# Mutations in a minibinder against a Micrococcales acetyltransferase-like enzyme

Target, an acetyltransferase-like enzyme of the isoleucine patch superfamily (possibly a single domain): MTVGQFCSFAYGTRIVLGGEHQADFVSTYRFPSYPPFKEASGELAHRPTVTGGDVTIGNDVWIGHGSLILSGVSLGDGVIVGAGSVVRQNAPPYAVVVGNPARVSGFRFAPEQIEALLRIKWWDWSEDRLVAAMPQLVSDDIQGFIDAHDREG

Starting minibinder, 89 residues: SVAKKIEDQIPHSLNNQSNLDLTEKDKKEFDKELRKLVKKRHKEQGLPLLVVALDTANELIEKRGWKDELDPDFPFHIRLKPEDNAELN

The site lay mainly in the target's N-terminal strand and loops, from M1 to L17, with E127 contributed by a helix. The binder covered it with helix 3, strand 1, helix 4 and the adjoining loops, and its F76 and I78 made backbone hydrogen bonds with target F9 and C7. All structures and outcomes below were computed, and none was tested experimentally.

## Binder helix 3 and the loop before it

The mutation N58A replaced a helix 3 asparagine that lay against target Y11 and G12 and hydrogen-bonded to the backbone of G12 and T13. Versus the starting design, the mutant was predicted to bind far worse. It could not be placed reliably on the target. Alanine has no side-chain amide, so the loss of those hydrogen bonds was a likely cause.

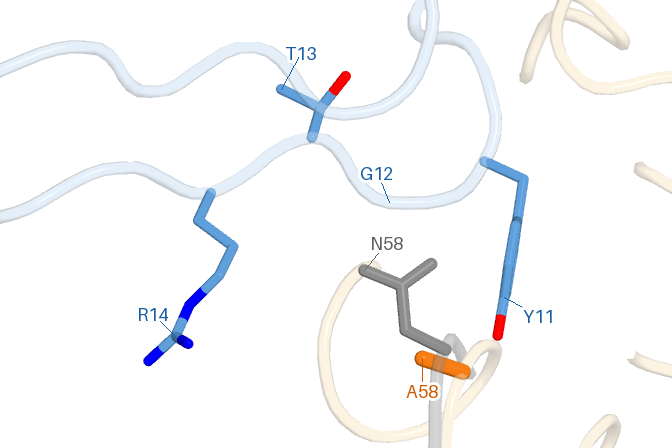
N58A near target Y11, G12, T13 and R14, with the old side chain in gray, the new one in orange and target residues in blue. Each close-up shows one of several predicted models, with close polar atoms joined by dashes; the description keeps to bonds found in a majority of the models.

P48R changed a loop proline that rested on target M1 and L17. Set against the starting design, its predicted binding was inferior. The position of this mutant was also uncertain. A long, charged arginine probably suited these nonpolar neighbors less well than the compact proline ring.

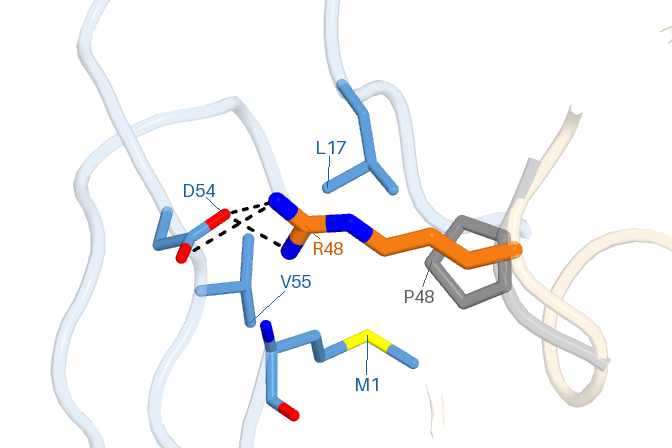
P48R with target M1, L17, D54 and V55.

E62K reversed the charge of a helix 3 residue that only grazed target Y11. According to the model, it likely enhanced binding, and the mutant became the best design so far. The lysine likewise only brushed Y11, while binder P75 lost its contact with target F9. These contacts did not explain the gain.

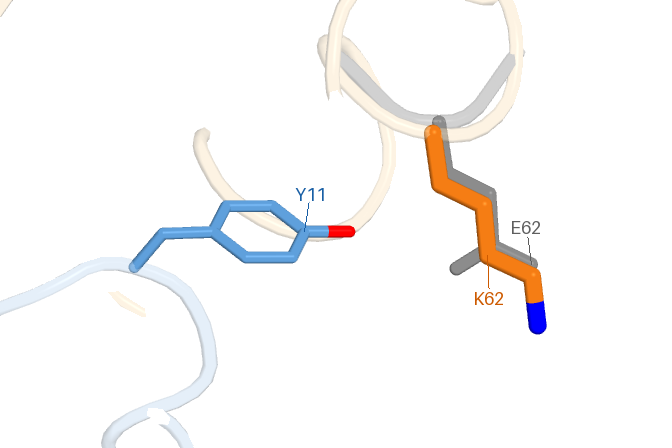
E62K beside target Y11.

On the E62K background, N58L replaced the asparagine that bonded to the backbone of target G12 and T13 and, in this design, also made a main-chain hydrogen bond to Y11. The mutation was predicted to hinder binding severely, and no dependable pose emerged. Leucine is close to asparagine in size but has a nonpolar side chain, which suggested that filling the space was not enough.

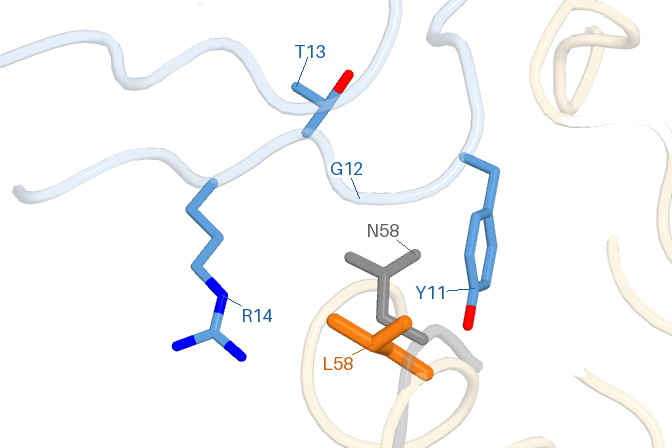
N58L with target Y11, G12, T13 and R14.

## The binder loop after strand 1

K81L altered a loop lysine with only marginal contact to target Q5. Predicted binding strength shrank sharply relative to the E62K design. The leucine stayed just as marginal, but other contacts changed. Binder L50 and V51 gained contacts with target I15 and L17, respectively, while binder N85 left target T2. Two salt bridges disappeared, from binder D55 to target R14 and from binder R79 to target E127. The harm may therefore have come indirectly, through a shift in the pose.

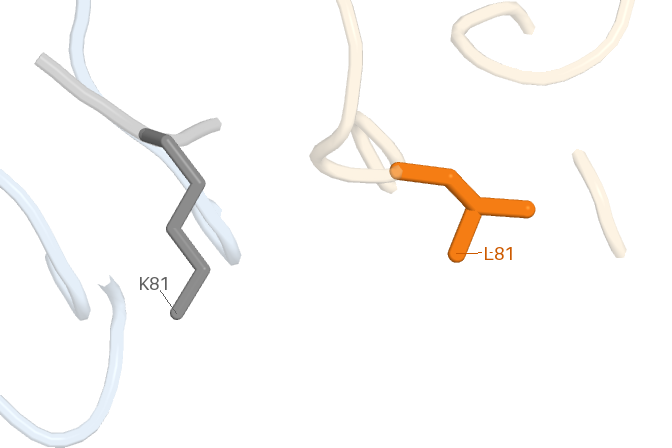
K81L, with the old binder laid onto the new pose and no target residue near enough to draw.

## Binder helix 3 opposite target F9 to T13

N58A was next made in the E62K design, where the asparagine contacted target Y11, G12 and T13. Versus that design, the mutant was predicted to bind far worse. The alanine still lay against Y11, but all the hydrogen bonds at this position were gone, along with the packing against G12. This again pointed to the amide as an anchor on the target loop.

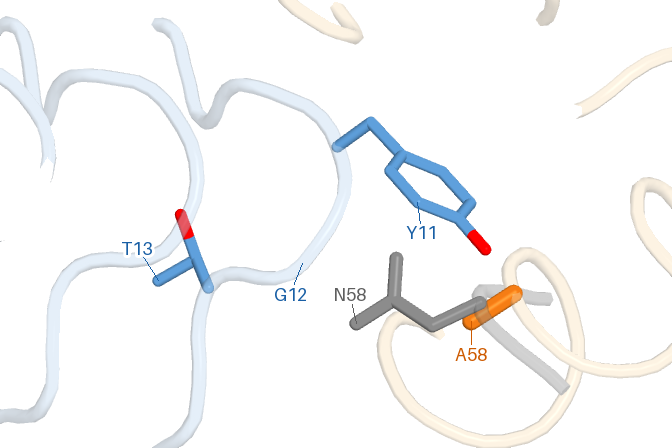
N58A in the E62K design, with target Y11, G12 and T13.

L54Y replaced a helix 3 leucine that sat against the ring of target F9. Compared with the best design so far, its modelled binding was greatly inferior. The model settled on no reliable arrangement for the complex. Tyrosine is bulkier than leucine and carries a polar hydroxyl, and either feature could have disturbed a close nonpolar fit.

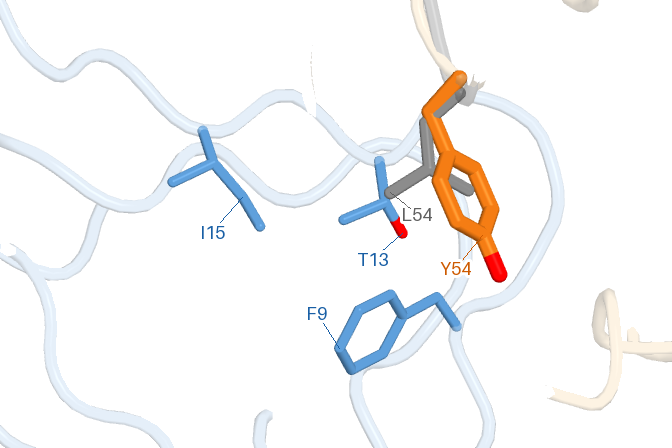
L54Y with target F9, T13 and I15.

## The binder loop before strand 1, and helix 3

P75A changed the proline just before strand 1, which touched target S8. The model indicated that it likely enhanced binding by a large margin, and the E62K/P75A mutant became the best design so far. The alanine kept the S8 contact, and neighboring binder F74 came to rest against target Y11. Backbone hydrogen bonds from binder F74 to target Y11 and from binder P72 to target H65 were lost, as was the packing of binder N58 on target G12. Proline restricts the backbone, so its removal may have let the loop settle with F74 better placed.

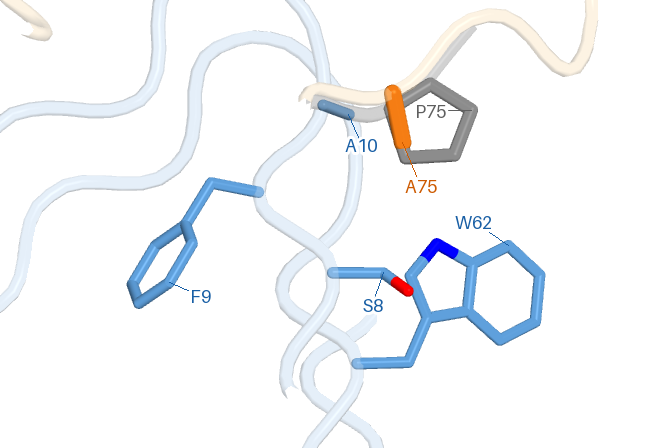
P75A with target S8, F9, A10 and W62.

N58A was then made in the E62K/P75A design, where the asparagine still contacted target Y11 and bonded to the backbone of G12 and T13. For this binder, it was predicted to hinder binding, though by less than on the earlier backgrounds. The alanine kept both the packing and the main-chain hydrogen bond to Y11, and binder A75 gained a contact with target A10. The bonds to G12 and T13 were lost, consistent with a need for the amide even when the Y11 contacts survived.

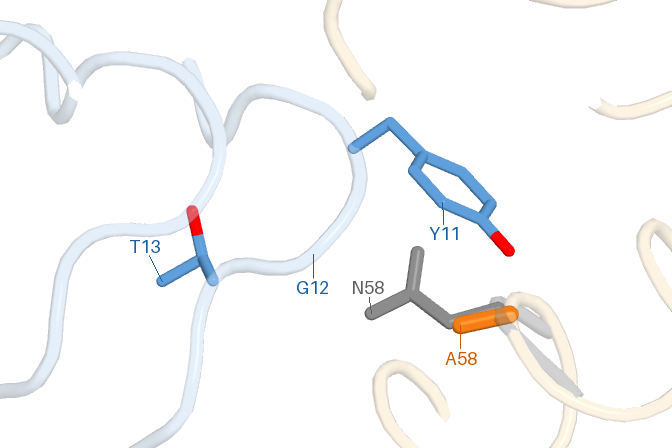
N58A in the E62K/P75A design, with target Y11, G12 and T13.

D73G removed a loop aspartate that had no persistent contact with the target. Predicted binding strength stayed about the same, and the mutation was not carried forward. The glycine made no stable contact either, so the charge here appeared to matter little.

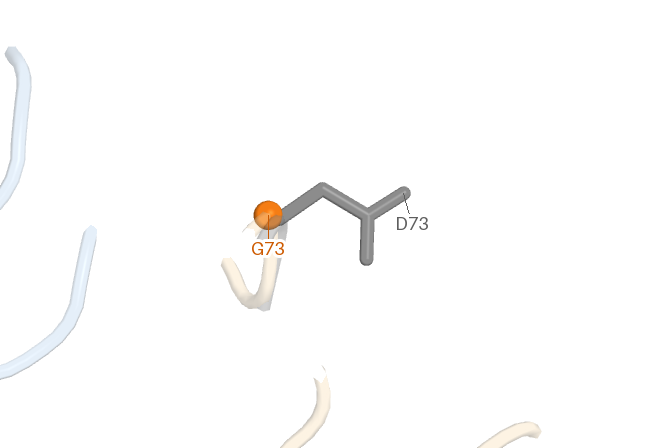
D73G, with no target residue near enough to draw.

L54Q put a polar side chain in place of the leucine next to target F9. Versus the best design so far, the mutant was predicted to bind far worse. Its placement on the target was unreliable. Glutamine is near leucine in size, which suggested that nonpolar character mattered here.

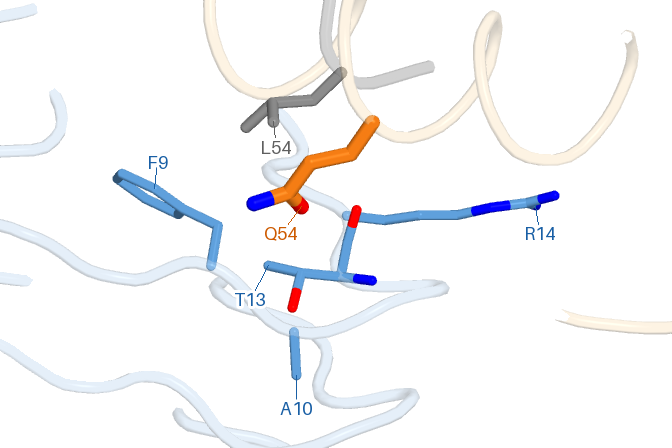
L54Q laid onto the earlier design's pose, with target F9, A10, T13 and R14.

F74Y added a hydroxyl to the loop phenylalanine that lay against target Y11. Set against the best design so far, its computed binding was much inferior. The tyrosine only skimmed target A10 and Y11, although binder N58 regained its packing against target G12. The hydroxyl may have been hard to accommodate, displacing the ring from Y11.

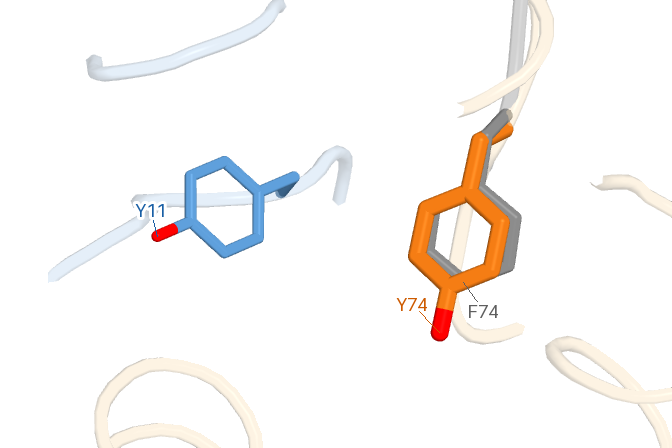
F74Y beside target Y11.

L54F exchanged the leucine facing target F9 for an aromatic residue with no polar group. By the model's account, it likely diminished binding substantially. The phenylalanine still contacted F9, and binder A75 gained a contact there, but binder L50 lost its own. The larger ring may have crowded out L50. Together, the tyrosine, glutamine and phenylalanine mutants suggested that position 54 needed both nonpolar character and moderate size.

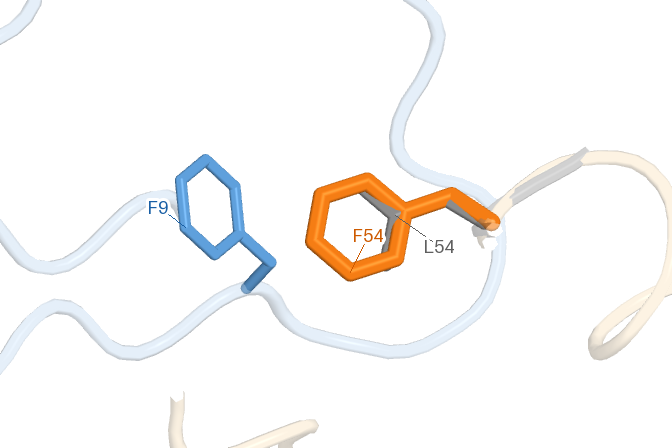
L54F beside target F9.

## Binder helix 2

E29S replaced a helix 2 glutamate that made no lasting contact with the target. The mutation was predicted to be essentially binding-neutral and was not kept. The serine also stayed clear of the target, which probably explained the lack of effect.

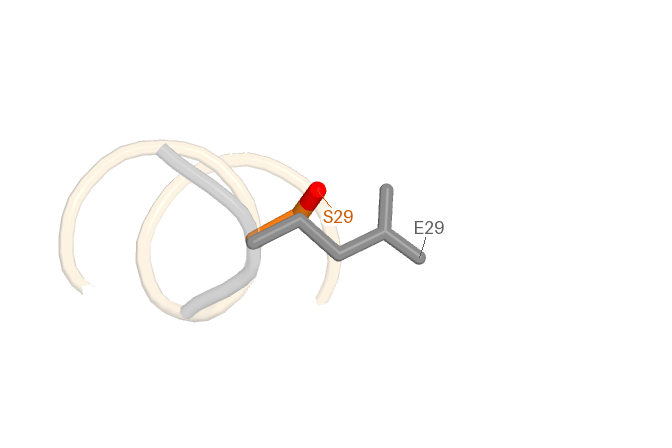
E29S, with no target residue close enough to be shown.

E33D shortened another helix 2 glutamate with no regular target contact. Predicted binding strength was roughly unchanged, and the best design so far was retained. The aspartate preserved the charge and likewise remained outside the interface.

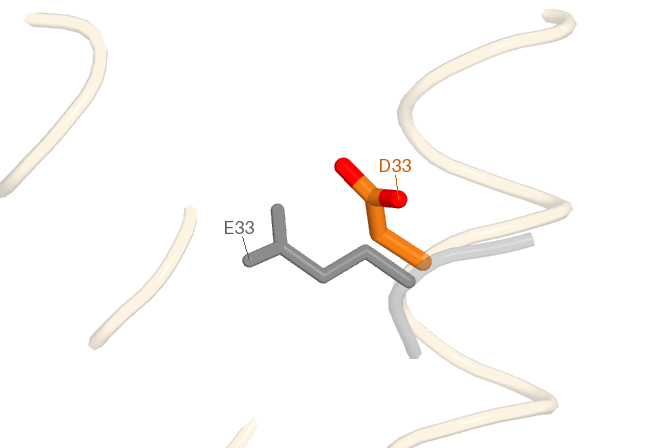
E33D, with no target residue within drawing range.

## The resulting interface

The best design overall carried E62K and P75A. It was predicted to bind far better than the starting design, and its interface was modelled with confidence.

Final sequence: SVAKKIEDQIPHSLNNQSNLDLTEKDKKEFDKELRKLVKKRHKEQGLPLLVVALDTANELIKKRGWKDELDPDFAFHIRLKPEDNAELN

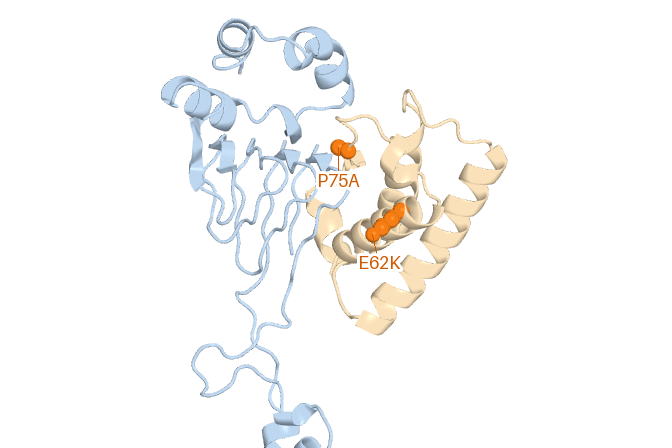
The final complex, with the target in pale blue, the binder in pale orange and the side chains changed from the start as orange spheres.

The predictions favored a binder that paired with the target's strand and covered the nonpolar residues around it. Binder F76 and I78 supplied backbone bonds to target F9 and C7, flanked by a hydrogen bond from binder H77 to target S8 and a salt bridge from binder R79 to target E127. Binder L50 and V51 covered target M1, V3, F9 and I15, while helix 4 and N89 held the target's N-terminus. None of these binder residues was mutated, so their roles rested on modelled contacts alone.

Among the mutated binder positions, the predictions favored asparagine at 58 to bond with the backbone of target G12 and T13, leucine at 54 against target F9, phenylalanine at 74 against target Y11, and proline at 48 against target M1 and L17. They preferred alanine to proline at 75 and, for unclear reasons, lysine to glutamate at 62. They disfavored alanine or leucine at 58, aromatic or polar residues at 54, a hydroxyl at 74, arginine at 48 and leucine in place of K81. The changes at 29, 33 and 73, which made no sustained contact with the target, had little predicted effect.